# Design review of an antibody Fv against SdhE

The target was FAD assembly factor SdhE from Gammaproteobacteria.

Target sequence: MMGSAETGRLRWRCRRGMRELDVVLVRYLERDWPTAPAAERAAFGELLERQDPEVNALVFGGLDPQDEALARVLECLRRPT

Starting Fv, numbered sequentially along each chain: VH: QVQLVQSGAEMKKPGASVKVSCKASGYTLNNHLLHWVRQAPGQGLEWMGWILPKFDITNYAQKFQDWVTMTRDTSINTAYMELRLRSDDTAVYYCARDQRNYYGEESWDWGQGTLVTVSS VL: DIQMTQSPSFLSASVGDRVTITCRASQGIGDGVAWYQQKPGKAPKLLIYAAGKLHRGVPSRFGGSGSGTEFTLTISSLQPEDFATYYCQQNDPFTWTFGPGTKVEIK

Predicted complex (target, then binder):
């Protein structure tokens, strides 16, 4: 199934090494991604292609996103339960 | 150097709640995933959930989803697990810090455990 | 939900024996397995992570292997301090699961 294979690949790419980063990325994929707009899905996919120090800085540190779709993804990643 | 010190033993009745504290020292609680795990007398380990304190994100085991609340107070470097108790919730409750670095090296630091006894 | 099973539940062995404990996941989890040792009245202690990597300070007689759905913990020459209960734990998906444990006793 096309969506299942893509989701499996994305889940594998959420495994970055740092525990805290892994869990927020997987949470987005499981909770937010299924109903996310196409632009935000694309932004999440692009985020996963970046190097771990940059991903960590975007999610936890002080690096600001350069586009609105990524900004919305980061907001979802950080949203309290 | 990392230590997790938990609150003392509790005796409760079914229907009451318990709130177990876990005070961290040697690191900033905010920066690491914290798990709660319990172990009933003579039984195995049971994962209850985790909290990521920085964003107040929680993920509970399905069994505990409507029964447990995990919180933190970052100003005093302390996490809490609150559980609405039933008669079968007697157990030792542990907090545990989970760390895995960019090199994939893992470490776990456990609190001493808190015995919660539920008796009718 | 991923279930974890262990075999044997119980193992009776002598000092110097080679001990093997197996753990099976209900679905593939890559190398997302840790192994813990627990003695009565104590918190668990991490031995092995990522299926086969030895945690710092753990004696080299402990080893782990496996991937996918089947994993093993091996103690190459059992020592008196190794009589304990051993748990596998999966941490690959969003949730975590412990196996039911294997108690290793002196023969």
């Amino acid at each position: 199934m096309m969506g299942s294979a893509e989701t499996g690949r994305l889940r594998w790419r959420c495994r970055r090494g740092m525990r805290e980063l892994d869990v927020v990325l997987v949470r987005y994929l499981e909770r937010d991604w299924p109903t996310a707009p196409a632009a935000e899905r694309a932004a999440f996919g692009e985020l996963l292609e970046r190097q771990d120090p940059e991903v960590n800085a975007l999610v936890f540190g002080g690096l600001d996103p350069q586009d609105e779709a990524l900004a919305r993804v980061l907001e979802c990643l950080r949203r309290p339960t | 150097q990392v230590q997790l010190v938990q609150s003392g033993a509790e005796m409760k009745k079914p229907g009451a709640s318990v709130k177990v504290s876990c005070k961290a020292s040697g690191y900033t609680l905010n920066n690491h995933l914290l798990h709660w795990v319990r172990q009933a007398p003579g039984q195995g380990l049971e994962w209850m959930g985790w909290i990521l304190p920085k964003f107040d994100i929680t993920n509970y085991a399905q069994k505990f989803q409507d029964w447990v609340t995990m919180t933190r107070d970052t100003s005093i470097n302390t996490a809490y697990m609150e559980l609405r108790l039933r008669s079968d919730d007697t157990a030792v409750y542990y907090c545990a810090r989970d760390q895995r670095n960019y090199y994939g090296e893992e470490s776990w630091d456990w609190g001493q455990g808190t015995l919660v006894t539920v008796s009718s | 939900d991923i279930q974890m099973t262990q075999s044997p539940s119980f193992l009776s062995a002598s000092v110097g024996d080679r001990v093997t404990i197996t753990c099976r996941a209900s679905q593939g989890i890559g190398d997302g397995v840790a192994w813990y040792q627990q003695k009565p009245g104590k918190a668990p202690k991490l031995l092995i992570y990522a299926a086969g990597k030895l945690h710092r300070g753990v004696p080299s007689r402990f080893g782990g292997s496996g991937s996918g759905t089947e994993f093993t913990l091996t103690i190459s020459s059992l020592q008196p301090e190794d009589f304990a209960t051993y748990y596998c734990q999966q941490n690959d998906p969003f949730t975590w699961t412990f196996g039911p444990g294997t108690k290793v006793e002196i023969k």

All structures and binding effects were computational predictions, and none was measured experimentally.

## VH D98L/E106S

VH D98 and VH E106, both in CDR-H3, each formed a salt bridge with target R19. The D98L/E106S variant, built from the starting design, was predicted to be by far the weaker binder and was dropped.

VH L98 still lay against target R19, but VH S106 made no lasting contact, and hydrogen bonds to target G17 and E20 disappeared. Leaving the arginine without its acidic partners probably caused the loss, though the two edits were not separated.

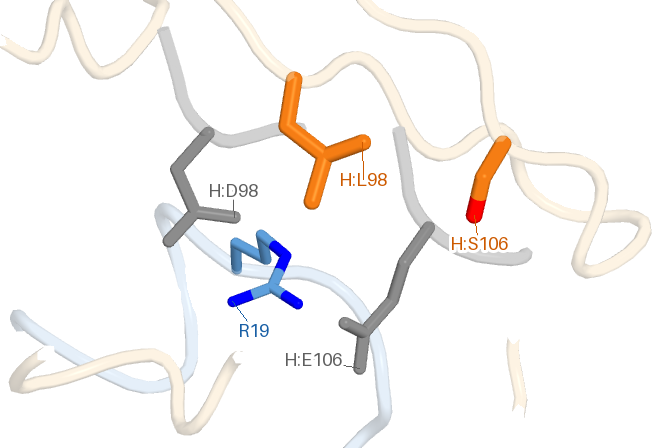
VH D98L/E106S beside target R19, with old side chains in gray, new ones in orange and target residues in blue. These views use one predicted model apiece and draw its polar contacts as dashes; the text follows the consensus of the predictions, so the two can differ.

## VH D56Y/VL D92S

VH D56 in CDR-H2 shared a backbone hydrogen bond with target T81, and VL D92 in CDR-L3 formed a salt bridge with target R15. Changing them to tyrosine and serine was likely a wash for predicted binding, and neither edit was kept.

VH Y56 retained the backbone bond, which needs no particular side chain. VL S92 lost target R15, while VH L52 and VH Y102 gained contacts with target F60 and P53, respectively. These changes may have offset each other.

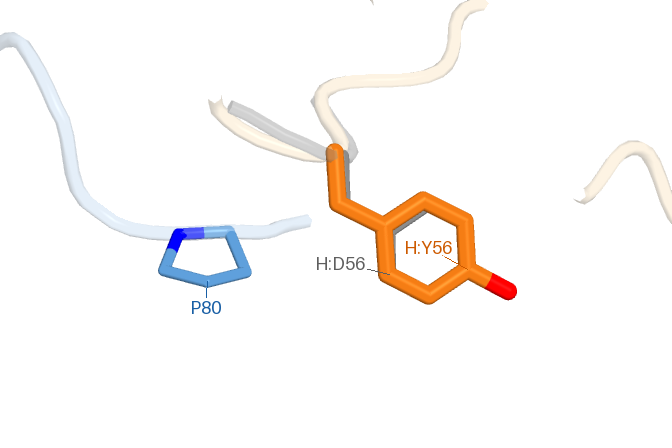
VH D56Y near target P80.

## VH I57E

VH I57 in CDR-H2 rested against target R27 and R78. Computed affinity following I57E turned out far lower, so isoleucine stayed.

The variant could not be placed reliably on the target, leaving no contacts to interpret. Glutamate might seem a natural partner for arginines, but the isoleucine may have been covering their nonpolar stems, a job poorly suited to a charged group.

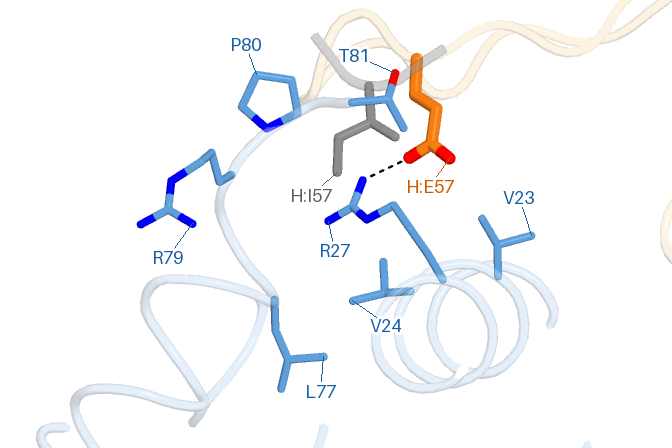
VH I57E among target V23, V24, R27, L77 and R79 to T81.

## VH Y102F

VH Y102 in CDR-H3 touched target M18 and D52. The prediction was that, should the binder carry Y102F, its affinity would rise. This variant became the best design so far.

VH F102 kept those contacts and added target R16, L21 and N56. Removing the hydroxyl, which is costly to bury without a partner, probably let the ring settle more closely into this partly nonpolar patch.

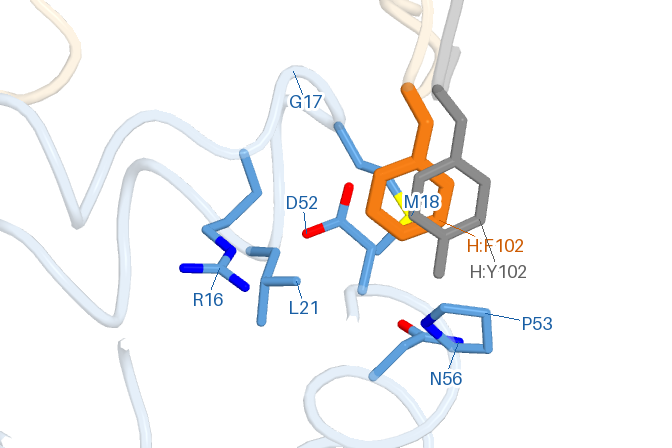
VH Y102F with surrounding target residues, including R16, M18, L21, D52 and N56.

## VH R100K/VL P93L

VH R100 in CDR-H3 formed a salt bridge with target D22 and hydrogen bonds with the backbone of target G17 and R19, close to the latter's positive charge. VL P93 in CDR-L3 touched target D22. R100K/P93L seemed to help modelled binding, and both edits were carried forward.

VH K100 kept the backbone bond to target R19 but lost the links to target G17 and D22. VL L93 lay against target R15 and V26, VL F94 reached target V23, and VL D92 gained a hydrogen bond and renewed its salt bridge to target R15. CDR-H2 lost its bonds to target T81. A closer fit of CDR-L3 was a plausible explanation, although this variant alone could not assign the credit.

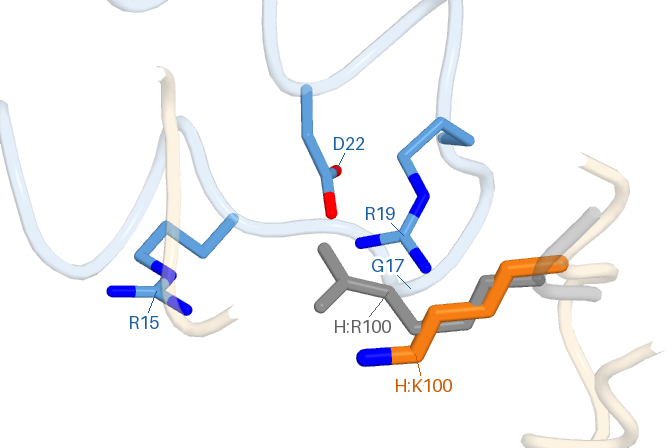
VH R100K with target R15, G17, R19 and D22.

## VH N31Q/L52T

VH N31 in CDR-H1 only grazed target E20, whereas VH L52 in CDR-H2 sat against it. Built from the best design so far, the N31Q/L52T variant was predicted to be much the weaker binder and was set aside.

VH Q31 remained marginal, VH T52 just brushed target V23 and V24, and VL L93 lost target V26. The smaller, more polar threonine may have left a packing gap, but a cost from the glutamine could not be excluded.

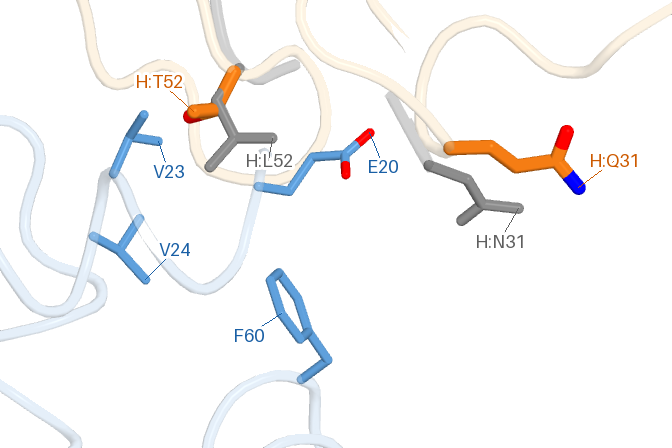
VH N31Q/L52T with target E20, V23, V24 and F60.

## VH K100R

VH K100 lay against target R19 and bonded to its backbone. Restoring arginine with K100R was likely neutral for predicted affinity, so lysine stayed.

VH R100 recovered the hydrogen bond to target G17 and the salt bridge to target D22, and VH H32 bonded to target E20. These polar contacts may have only repaid the cost of shedding water. Since either basic residue served here, the earlier gain probably came from VL P93L.

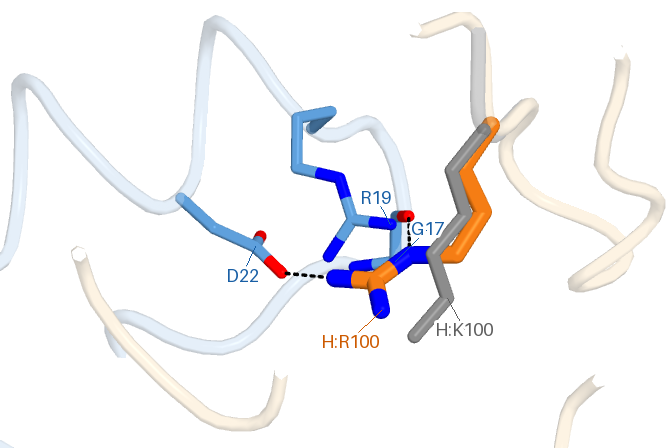
VH K100R beside target G17, R19 and D22.

## VL D92L

VL D92 held target R15 through a salt bridge and a backbone hydrogen bond. Predicted affinity following D92L came out far lower, and aspartate was retained.

VL L92 scarcely reached target R15, and VL L93 lost target V26. The missing charge was probably not the whole reason, since serine had been tolerated here alongside VH D56Y. Leucine may have disturbed the loop, or the aspartate may have mattered more once VL L93 was present.

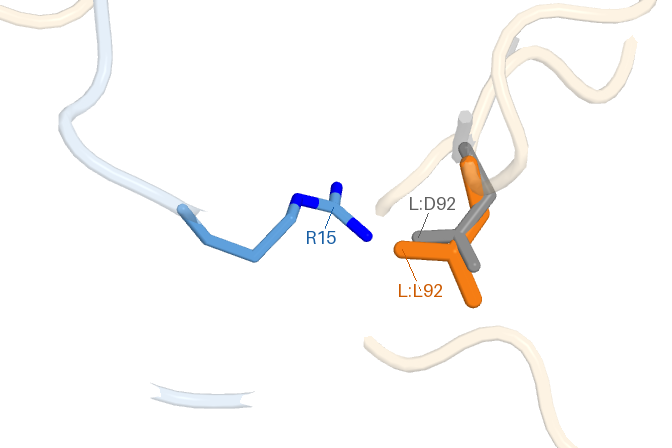
VL D92L next to target R15.

## VH F55E

VH F55 in CDR-H2 nestled against target V59, F60 and R78. Should the binder carry F55E, its affinity was expected to fall sharply, so the edit was discarded.

No dependable binding arrangement emerged. A carboxylate was presumably a poor replacement for a ring on this largely hydrophobic surface, even with an arginine nearby.

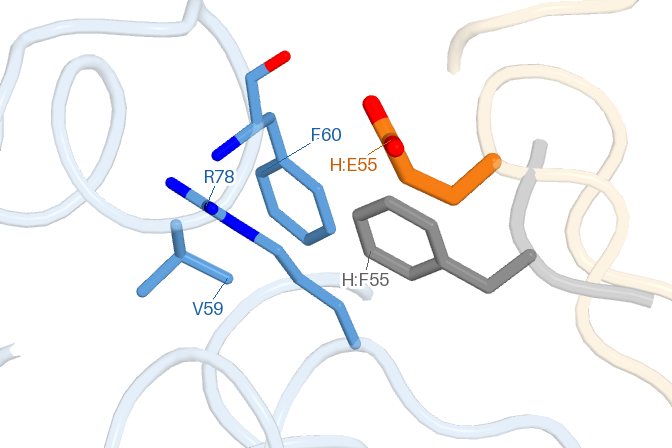
VH F55E with target V59, F60 and R78.

## VH F55I

The same ring, against target V59, F60 and R78, was next changed to isoleucine. F55I seemed to hurt computed binding, though less severely than glutamate had, and phenylalanine stayed.

VH I55 kept target F60 and R78 but missed target V59, and VL N91 lost a backbone hydrogen bond to target R19. Together, the two substitutions suggested that this position needed both nonpolar character and the reach of the ring.

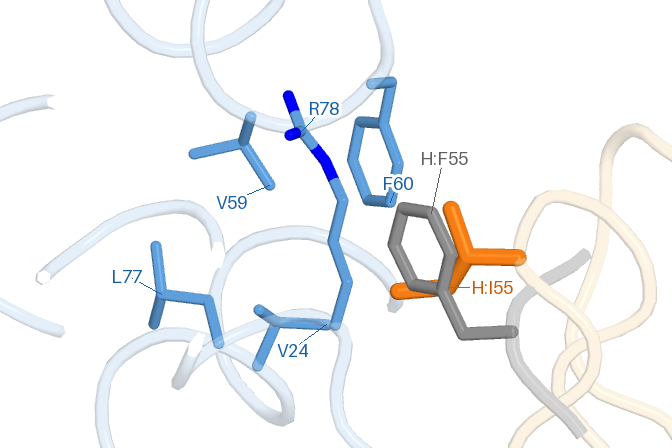
VH F55I among target V24, V59, F60, L77 and R78.

## VL W96F

VL W96 in CDR-L3 had touched target R19 at the start but had no persistent target contact in the best design so far. The W96F variant was predicted to be the stronger binder and was carried forward.

VL F96 rested against target R19, while VH L33 lost target V23. The smaller ring probably fitted more easily beside the arginine.

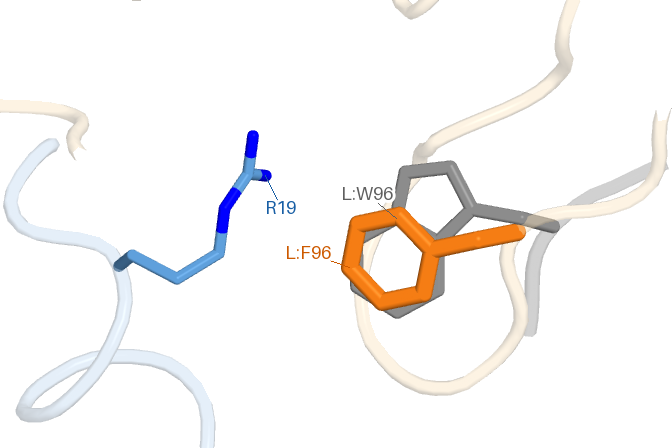
VL W96F beside target R19.

## VH W50K

VH W50 in CDR-H2 leaned on target V23. W50K was likely a major setback for modelled binding and was not kept.

VH K50 hardly reached that valine. Although neighbours gained contacts with target V23 and V24, the backbone hydrogen bonds from VH L33 to target E20 and from VH K100 to target R19 disappeared, and VH F102 lost target R16. The bulky tryptophan may therefore have supported the surrounding loops as well as covering the valine.

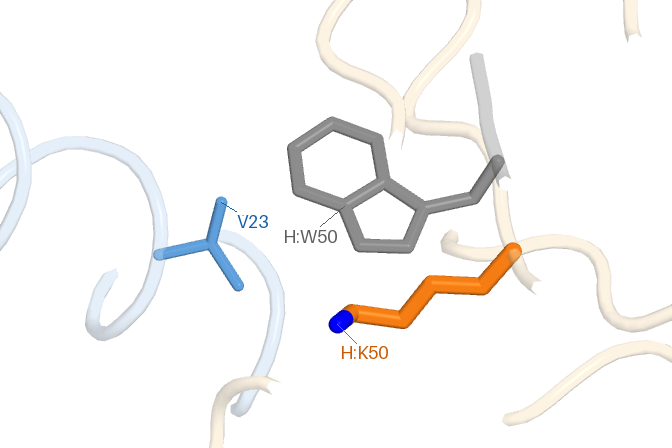
VH W50K near target V23.

## VH D98W

VH D98 sat against target R19 and paired with its charge. Computed affinity following D98W turned out much lower, so aspartate remained.

The variant's placement on the target was uncertain. Tryptophan probably crowded the arginine while depriving it of a countercharge, consistent with the earlier loss from VH D98L/E106S.

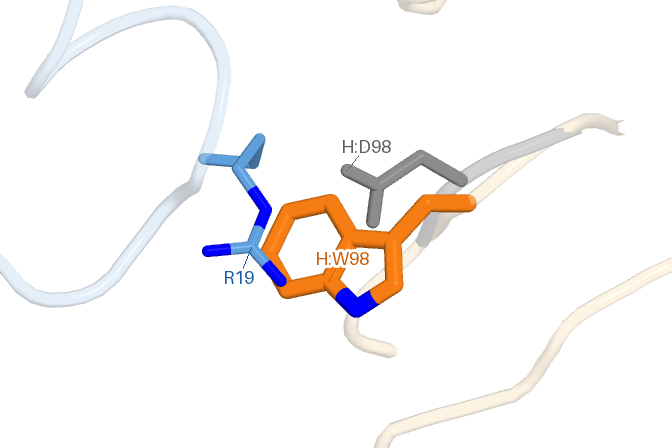
VH D98W beside target R19, with the variant laid onto the earlier design's pose.

## VH L33I

VH L33 in CDR-H1 touched target R19 and E20 and made a backbone hydrogen bond to the latter. With L33I, affinity was expected to hold steady, and leucine stayed.

VH I33 kept the bond and exchanged contact with target R19 for target V23, while VL N91 lost its bond to target R19 and VL L93 lost target V23. Either aliphatic shape apparently sufficed.

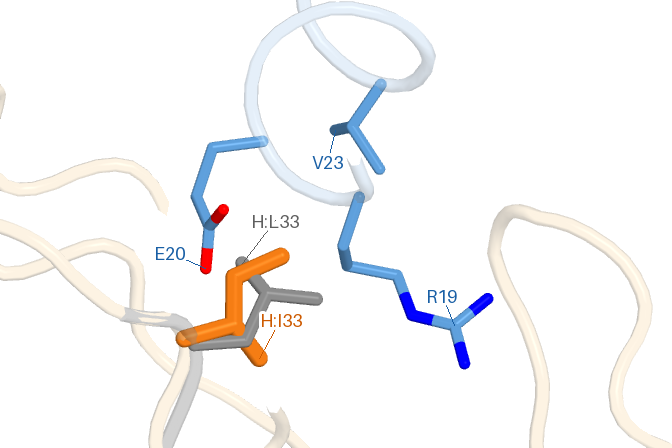
VH L33I with target R19, E20 and V23.

## VH D56G

VH D56 by now only skimmed target P80. D56G seemed not to matter for predicted binding and was not adopted.

VH G56 made the same faint contact. As the earlier tyrosine had also suggested, this side chain probably contributed little.

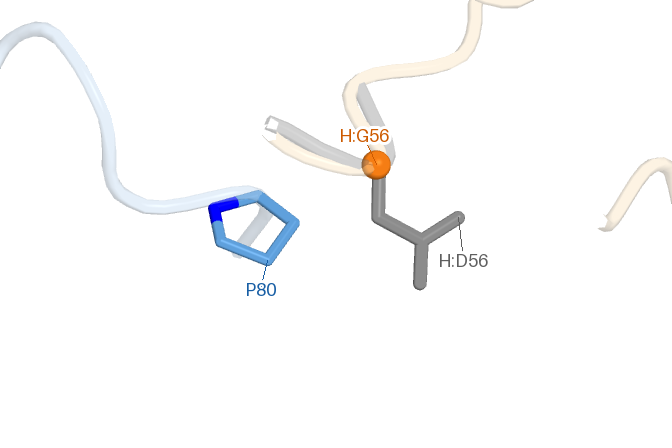
VH D56G near target P80.

## VH R100K/Y102F with VL P93L/W96F

The best design overall carried VH R100K/Y102F and VL P93L/W96F. It was predicted to bind far better than the starting Fv, with a confidently modelled interface.

Final sequence: VH: QVQLVQSGAEMKKPGASVKVSCKASGYTLNNHLLHWVRQAPGQGLEWMGWILPKFDITNYAQKFQDWVTMTRDTSINTAYMELRLRSDDTAVYYCARDQKNFYGEESWDWGQGTLVTVSS VL: DIQMTQSPSFLSASVGDRVTITCRASQGIGDGVAWYQQKPGKAPKLLIYAAGKLHRGVPSRFGGSGSGTEFTLTISSLQPEDFATYYCQQNDLFTFTFGPGTKVEIK

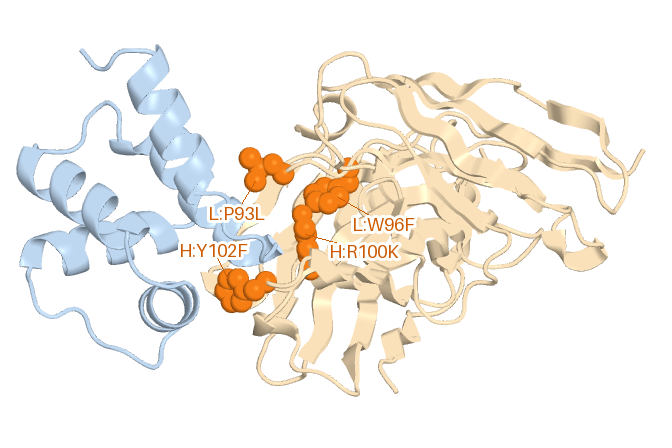
The whole final complex, with the target in pale blue, the binder in pale orange and side chains that differ from the start as orange spheres.

The predictions favored enclosing target R19 with acids at VH 98 and VH 106 and with phenylalanine rather than tryptophan at VL 96. Target R15 was well served by aspartate at VL 92, next to a leucine at VL 93 that also covered target D22, V23 and V26.

Elsewhere they favored well-fitted nonpolar side chains: phenylalanine at VH 102 by target M18 and L21, phenylalanine at VH 55 by target V59 and F60, tryptophan at VH 50 over target V23, isoleucine at VH 57 by target R27, and probably leucine at VH 52 by target E20. VH 33 accepted leucine or isoleucine, VH 100 accepted lysine or arginine, and VH 56 was permissive.

They disfavored removing the acids around target R19, placing leucine at VL 92, shrinking the ring at VH 55, and introducing the charged residues tried at VH 50, 55 and 57, even where an opposite charge lay nearby on the target.